Recognition of an Arthrobacter acylphosphatase by a nanobody

A lysine near the end of a helix marked the site on this acylphosphatase from Arthrobacter. In the starting model, the nanobody's third complementarity-determining region (CDR3) gathered around it, contacting both its side chain and its backbone. All structures here were computed, and every effect on binding was judged from a predicted interface rather than measured.

Target sequence: MNSPQSPSGSARDQIRVTARVSGLVQGVGFRYRVMRQALKLGLTGTVINQADGSVAITAEGLPSALDGLMEWVRSPSAPGAVENVEERHSPATGEFNGFDAG

Starting nanobody: DVQLVESGGGLVQPGGSLRLSCAASGFTISNYVMGWFRQAPGKEREFIGAIRVDEDLPFYAVSVKGRFTISRDNSKNTLYLQMNSLRPEDTAVYYCAADPLSNLDNDDFDYWGQGTLVTVSS

Here is the predicted structure of the unmutated complex.
């Protein structure tokens, strides 16, 4: 059955990752690079600077795409100096229409 | 030979609208994230938005969200930027850029146009 198939997966197949990334991660191009990775992986969500110097990532999509994003965030390719990543998983809500920075 | 050519820039009054085009040759935009950037005099180049062309999935910088719309016409291999509610701070040279979906390790967009000037002035 062609309907209700989705090219990017259904809401039931999607999860949400909520992460807090600490270290030297503001003012180093980190949010821009996260947005580019998210677009290439087909993810929606937000990447927002926090007052304490950390960056909050909320991303929704397929589990494999989210694994790719979080692997990249922890990798030497991420700009600046990531010191710690706290990460939680939950069901996706579908509330995001794209990927935004704040 | 890869080429991106922006057009449609010009002089417009505050509150006005303008539509920019970016014609791509040498590659198929549906295999790319296509982006728009701008650079005002004396400032660093600013990312304003992008679209994952094959999924029609756009992203916008906060400064332009709700005012600017990125679209594309795959049959013409062309990217568009519709700019509404223009303000003097939107004055800049606008650049189109292309970022291949196949490369997650590149530092920035691979291909860049030469730019088109937009001036917003009374």
């Amino acid at each position: 059955m062609n309907s209700p198939q989705s090219p990017s997966g259904s809401a039931r197949d999607q999860i949400r990752v909520t992460a807090r990334v600490s270290g030297l991660v503001q003012g180093v191009g980190f949010r821009y690079r996260v947005m580019r990775q998210a677009l290439k992986l087909g993810l929606t969500g937000t990447v927002i600077n926090q007052a304490d110097g950390s960056v909050a990532i909320t991303a929704e999509g397929l589990p494999s795409a989210l694994d790719g994003l979080m692997e990249w965030v922890r990798s030497p390719s991420a700009p600046g100096a990531v010191e710690n990543v706290e990460e939680r998983h939950s069901p996706a809500t579908g509330e995001f229409n794209g990927f935004d920075a704040g | 030979d890869v080429q991106l050519v922006e057009s449609g820039g010009g002089l417009v009054q505050p509150g006005g609208s303008l539509r920019l085009s970016c014609a791509a040759s040498g590659f198929t935009i549906s295999n790319y994230v296509m982006g728009w950037f701008r650079q005002a005099p004396g400032k660093e180049r600013e990312f304003i938005g992008a679209i994952r062309v094959d999924e029609d999935l756009p992203f916008y910088a906060v400064s332009v969200k709700g005012r600017f719309t990125i679209s594309r016409d795959n049959s013409k291999n062309t990217l568009y930027l519709q700019m509404n509610s223009l303000r003097p701070e939107d004055t800049a040279v606008y650049y189109c850029a292309a970022d291949p979906l196949s490369n997650l390790d590149n530092d920035d967009f691979d291909y860049w146009g030469q730019g088109t000037l937009v001036t917003v002035s009374s």

Residues were numbered sequentially along each chain, not by an antibody scheme. The target's lysine, Lys40, shared its helix with Arg36 and the less polar Tyr32, Met35 and Leu39. CDR3 met the basic pair, framework phenylalanines covered Tyr32, and CDR2 lay between Leu39 and the target's C-terminal segment. Each round mutated the best design so far, called the parent, and was judged against it.

Round 1 introduced I29S/R52F/D105P. The binder's Arg52 had rested on target Leu39 and hydrogen-bonded to the backbone of Leu39 and Lys40. Its Ile29 had no consistent partner, and its Asp105 only grazed target Ser77. With these mutations installed, the nanobody was predicted to be a far inferior binder. It could not be placed reliably on the target. Phenylalanine cannot donate arginine's hydrogen bonds, a plausible cause, although the new proline might also have distorted CDR3.

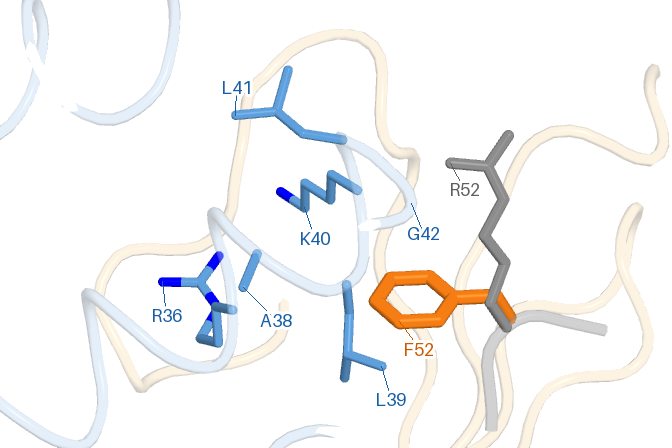
R52F, laid onto the parent's pose near target Leu39 and Lys40, with the old side chain gray, the new one orange and target residues blue. Only one of the repeated predictions is pictured each time, with dashes for its possible hydrogen bonds; the discussion ignores those that don't recur across predictions.

Round 2 tested L57R/D99M. The binder's Leu57 had touched target Gly42, and its Asp99 had formed salt bridges with target Arg36 and Lys40. The mutant was computationally classified as strongly affinity-reducing. No dependable complex emerged. Removing a negative charge and adding a positive one probably suited this basic site poorly, but the two effects were not separated.

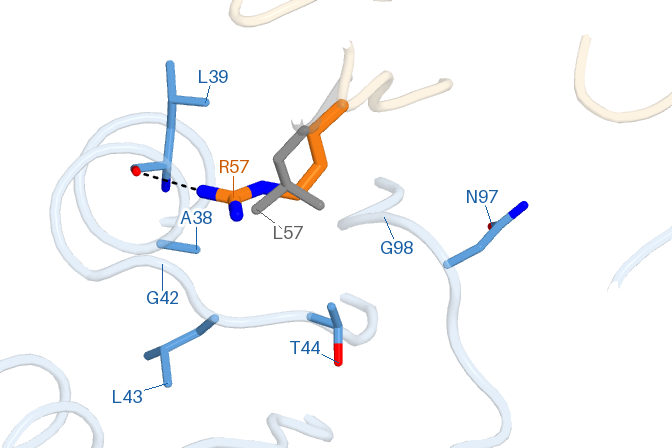
L57R beside target Leu39, Gly42 and Thr44.

Round 3 made the single mutation P58L in CDR2, where proline had only skimmed target Asn97, Gly98 and Phe99. In the model, the variant seemed to bind more strongly than the parent, and it became the new parent. Leu58 formed a backbone-to-backbone hydrogen bond with target Phe99. Proline lacks an amide hydrogen and restricts the chain, so its replacement probably let CDR2 pair with the target's strand.

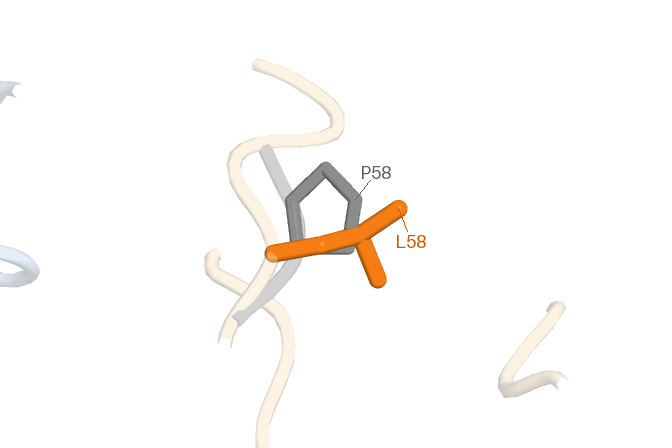
P58L, with no target residue near enough to be drawn.

Round 4 brought L101P to CDR3, replacing a leucine that had leaned on target Lys40. By prediction, this was likely a large setback. Pro101 scarcely reached the lysine, and the binder's Asp108 and Phe109 both lost their packing against target Tyr32. These more distant changes suggested that proline's rigid backbone had altered how the whole loop sat.

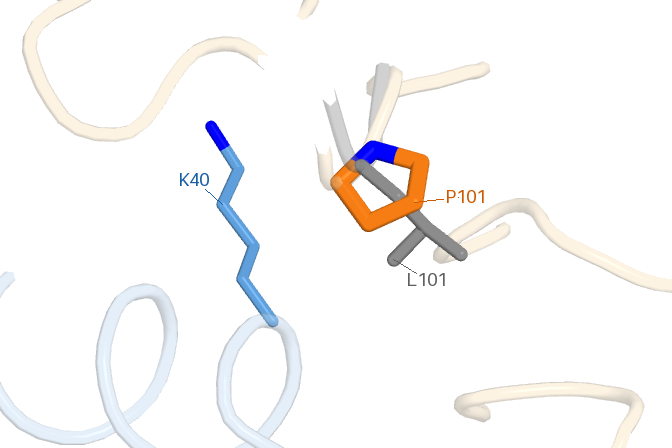
L101P next to target Lys40.

Round 5 examined F109L, at a binder ring that had lain against target Tyr32 and Arg36. The modelled mutant looked like a long step backward. Its position on the target was uncertain. Leucine is hydrophobic too, so the missing property was probably the broad, flat face that phenylalanine can offer an arginine or another ring.

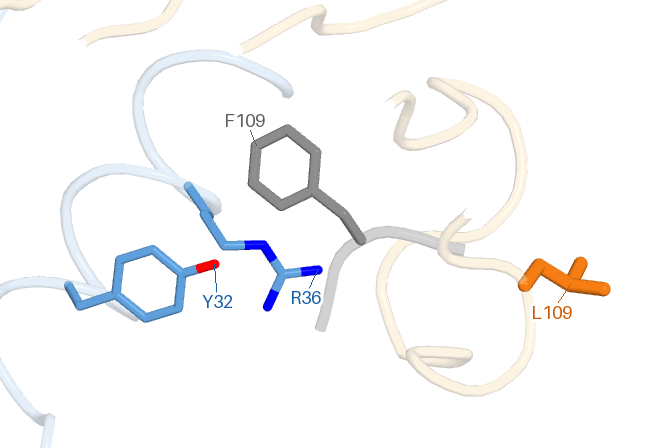
F109L, laid onto the parent's pose, with target Tyr32 and Arg36.

Round 6 combined L58V/F59D. The binder's Leu58 had supplied the backbone bond to target Phe99, while its Phe59 had covered target Met35, Phe99, Asp100 and Ala101. As a result of the pair, much predicted affinity was lost. The model offered no trustworthy pose. Aspartate would have put a charge against nonpolar surface and near the target's acidic Asp100, though valine may have contributed.

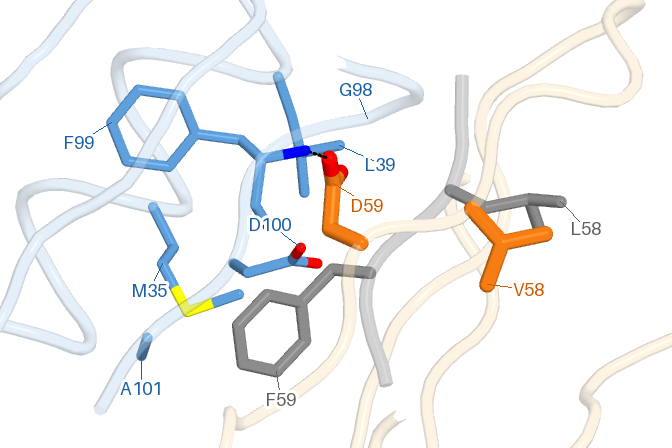
L58V/F59D facing target Met35, Leu39, Phe99 and Asp100.

Round 7 carried R52F/D99M/F109Y. In the parent, Arg52 had bonded to the target backbone at Leu39 and Lys40, Asp99 had paired with target Arg36 and Lys40, and Phe109 had contacted target Tyr32 and Arg36. With all three mutations installed, the binder was expected to prove far inferior. No clear binding geometry remained. Losing two polar anchors was a likely explanation, which left the effect of the tyrosine unknown.

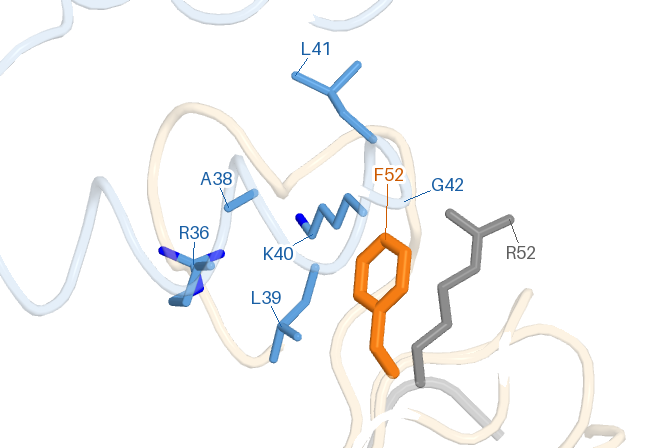
R52F, superimposed on the parent's pose, with target Arg36, Leu39 and Lys40.

Round 8 applied L101I/D107E/D108T. The binder's Leu101 had touched target Lys40, and both aspartates had bonded through their backbones to target Arg36. Asp108 had also packed against and hydrogen-bonded to target Tyr32. The computed classification was strongly affinity-reducing. Ile101 still met the lysine and both backbone bonds survived, but Thr108 no longer engaged Tyr32. That loss was the most visible candidate, although no variant isolated it.

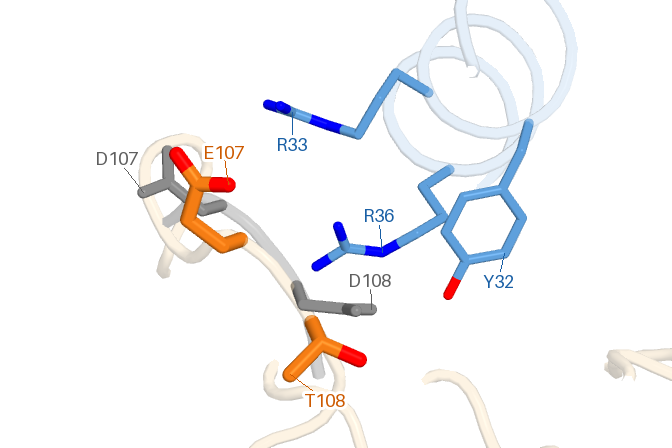
D107E/D108T alongside target Tyr32, Arg33 and Arg36.

Round 9 introduced L58W/P100D/D108Y. The binder's Leu58 had bonded to target Phe99, its Pro100 had brushed target Lys40, and its Asp108 had held target Tyr32 and Arg36. The variant seemed, in prediction, to bind far less strongly than the parent. It found no convincing placement. Two bulky rings might have crowded the interface, and removing proline might have loosened CDR3.

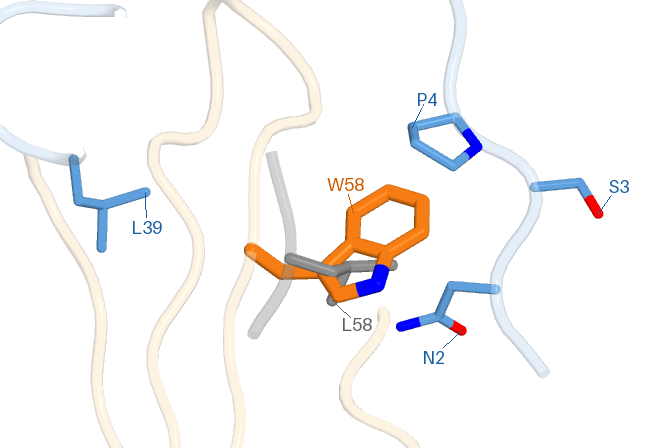
L58W with target Asn2, Ser3, Pro4 and Leu39.

Round 10 paired L57I/D99S. The binder's Leu57 had rested on target Leu39 and Gly42, and its Asp99 had bridged target Arg36 and Lys40. The calculation made this a likely setback, and a large one. The complex was too uncertain for contacts to be read. Serine cannot form salt bridges, so the lost charge seemed a likelier cause than the exchange of one aliphatic residue for another.

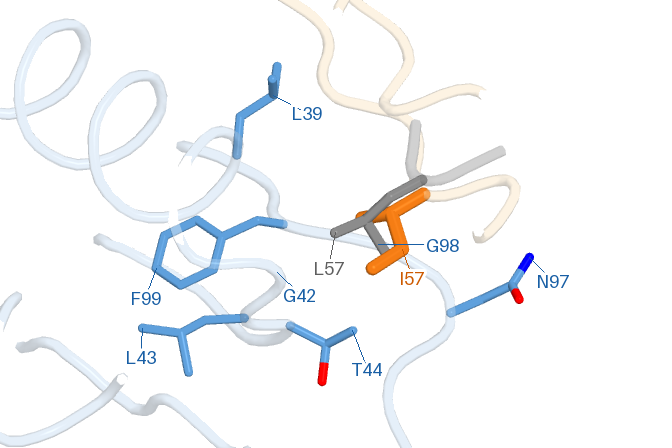
L57I near target Leu39, Gly42, Thr44 and Gly98.

Round 11 tested L58P/N106S. The binder's Leu58 had paired with target Phe99, while its Asn106 had hydrogen-bonded to target Arg36 and Lys40. As modelled, the mutant looked like a major step backward. The restored proline gave up the strand bond. Ser106 kept its bonds to Arg36 and added a backbone bond to target Arg33, but lost Lys40. Undoing round 3 probably explained part of the decline, and the shorter side chain at 106 may have added to it.

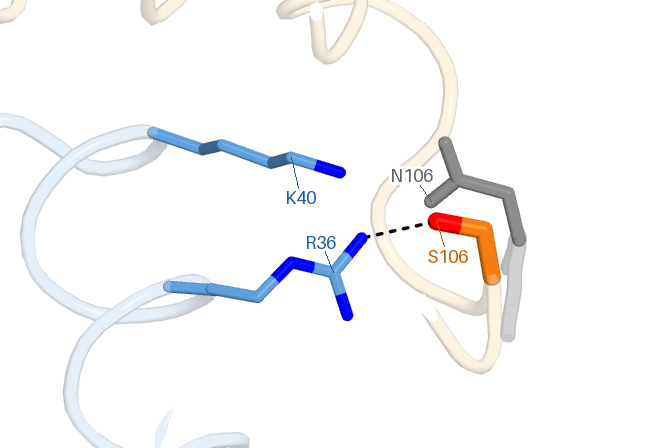
N106S with target Arg36 and Lys40.

Round 12 made L58Q/D107W, at binder residues whose backbones had bonded to target Phe99 and Arg36, respectively. As a result, computed affinity fell sharply. Trp107 reached target Trp72, Ser77, Ala78 and Pro79 and bonded to Arg33 and Ser77, while the binder's Asp108 gained a salt bridge to target Arg33. However, Gln58 made no lasting contact, Asp108 lost its backbone bond to target Arg36, and the binder's Leu57 left target Gly42. The new contacts apparently came with a shifted fit and did not repay those surrendered.

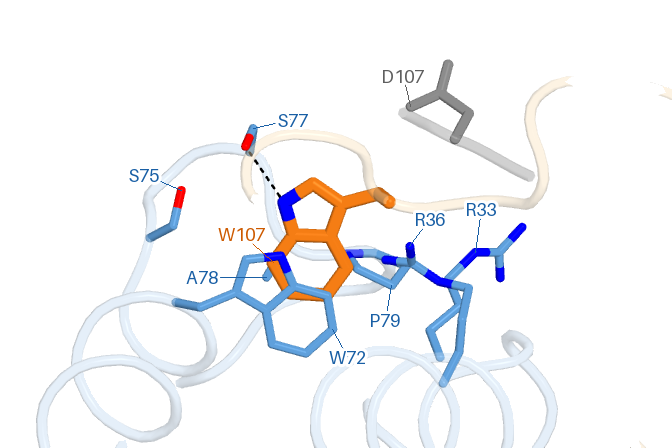
D107W among target Arg33, Arg36, Trp72, Ser77 and Pro79.

Round 13 combined F59Y/L101V. The binder's Phe59 had lain over target Met35 and residues 99 to 101, and its Leu101 against target Lys40. With both mutations installed, the nanobody was predicted to be a superior binder, and it became the parent. Tyr59 touched target Met35 and Asp100, while Val101 hardly met the lysine. These sparser contacts did not explain the gain, and neither mutation could be credited alone. The result did suggest that proline's difficulty in round 4 went beyond lost lysine packing.

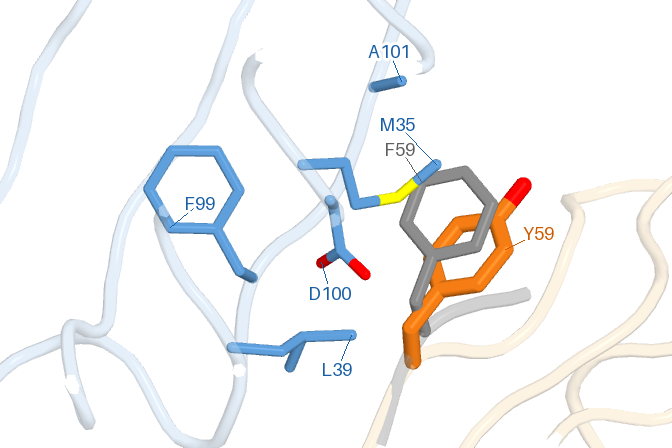
F59Y beside target Met35, Phe99 and Asp100.

Round 14 examined L57F/D108S. The binder's Leu57 had nestled among target Leu39, Gly42 and Gly98, and its Asp108 had engaged target Tyr32 and Arg36. Prediction classed the mutant as strongly affinity-reducing. No reliable arrangement was found. A rigid ring may have fitted poorly against the glycines, and serine may have been too short to hold Tyr32.

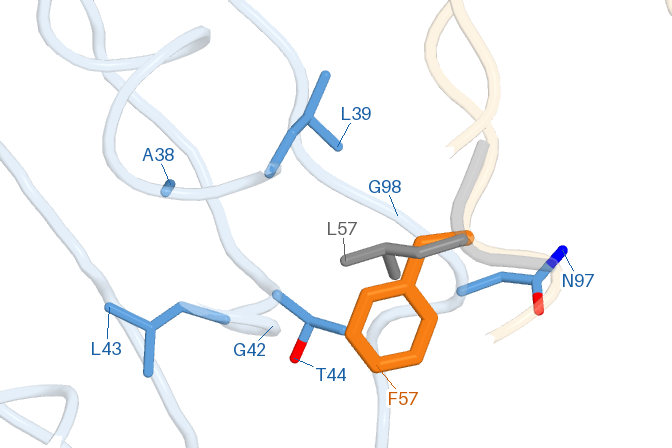
L57F with target Leu39, Gly42, Thr44 and Gly98.

Round 15 carried E55L/L57I/D107E. The binder's Glu55 had grazed target Gly42, its Leu57 had contacted target Leu39, Gly42 and Gly98, and its Asp107 had made a backbone bond to target Arg36. The modelled variant seemed to bind more strongly than the parent and replaced it. Ile57 added target Thr44, Leu55 remained peripheral and Glu107 kept the backbone bond, although the binder's Phe109 lost touch with target Tyr32. Broader packing at 57 was a plausible but unisolated reason. The presence of L57I and D107E here also pointed toward their companion mutations as the trouble in rounds 8 and 10.

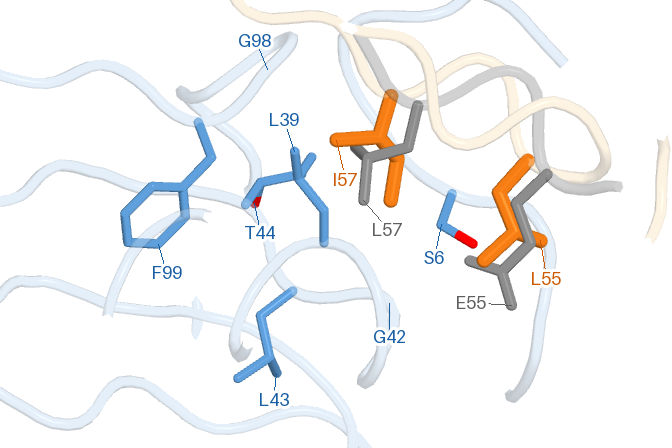
E55L/L57I near target Leu39, Gly42, Thr44 and Gly98.

Round 16 applied Y59V/N106G. The binder's Tyr59 had rested on target Met35, and its Asn106 had bonded to target Arg33, Arg36 and Lys40. By computation, the pair was likely a severe setback. Val59 touched target Met35, Leu39 and Phe99, and the binder's Arg52 and Leu55 gained packing, but Gly106 retained only backbone bonds. Extra nonpolar contact apparently could not replace the asparagine's side-chain hydrogen bonds, the aromatic ring, or both.

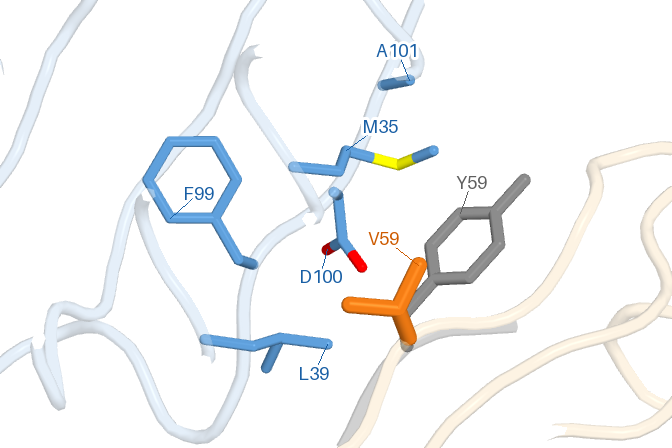
Y59V facing target Met35, Leu39 and Phe99.

Round 17 introduced I57M/D108I/F109H. The binder's Ile57 had sat among target Leu39, Gly42, Thr44 and Gly98, its Asp108 had held target Tyr32 and Arg36, and its Phe109 had lain on that arginine. In prediction, the mutant looked like a large step backward. Its pose could not be settled. Isoleucine removed a hydrogen-bonding group, histidine offered a smaller, more polar ring, and methionine added flexibility, any of which could have mattered.

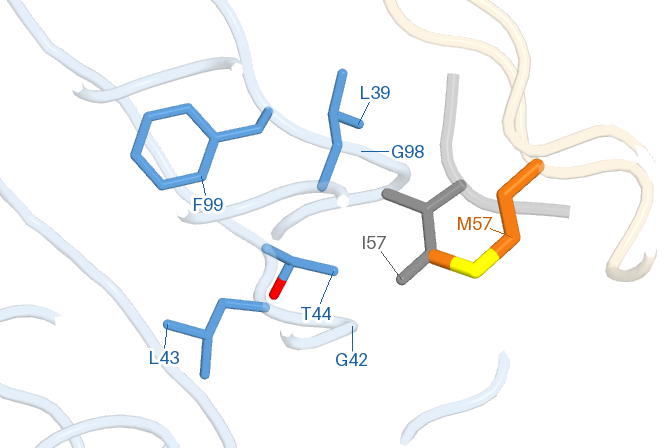
I57M beside target Leu39, Gly42, Thr44 and Gly98.

The best design overall came from round 15. It carried E55L/L57I/P58L/F59Y/L101V/D107E, had a confidently modelled interface, and ranked far above the start in predicted binding.

Final nanobody: DVQLVESGGGLVQPGGSLRLSCAASGFTISNYVMGWFRQAPGKEREFIGAIRVDLDILYYAVSVKGRFTISRDNSKNTLYLQMNSLRPEDTAVYYCAADPVSNLDNEDFDYWGQGTLVTVSS

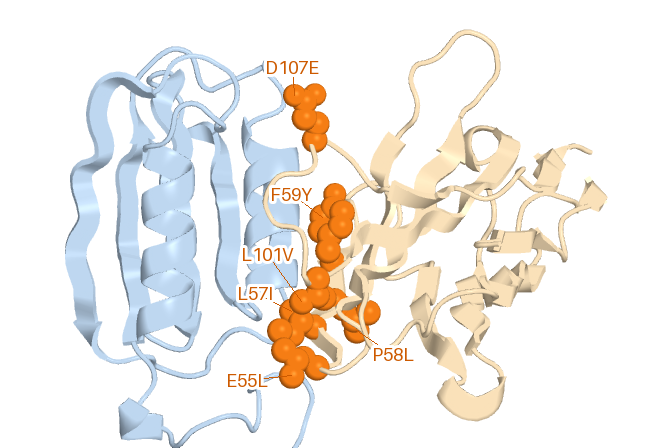
The whole final complex, with the target pale blue, the binder pale orange and side chains that differ from the start as orange spheres.

The predictions favored a binder that met the target's Arg36 and Lys40 with an acid at position 99, an asparagine at 106 and a phenylalanine at 109. They also favored an aspartate at 108 for target Tyr32 and an arginine at 52 for the backbone at the helix end. In CDR2, the preferred residues were a branched aliphatic at 57 against target Leu39 and Gly42, a leucine at 58 whose backbone paired with target Phe99, and an aromatic at 59 over target Met35. The framework's Phe37 and Phe47 covered target Tyr32 and its Lys65 paired with target Asp100, but these were never varied.

Most of these preferences were inferred from combined mutations, with only binder positions 58, 101 and 109 tested singly. The models accepted leucine at 55, valine at 101 and glutamate at 107. They disfavored proline at 58 or 101, leucine at 109, and every variant that removed the acid at 99 or 108 or traded the hydrogen bonds around the basic helix for extra packing elsewhere.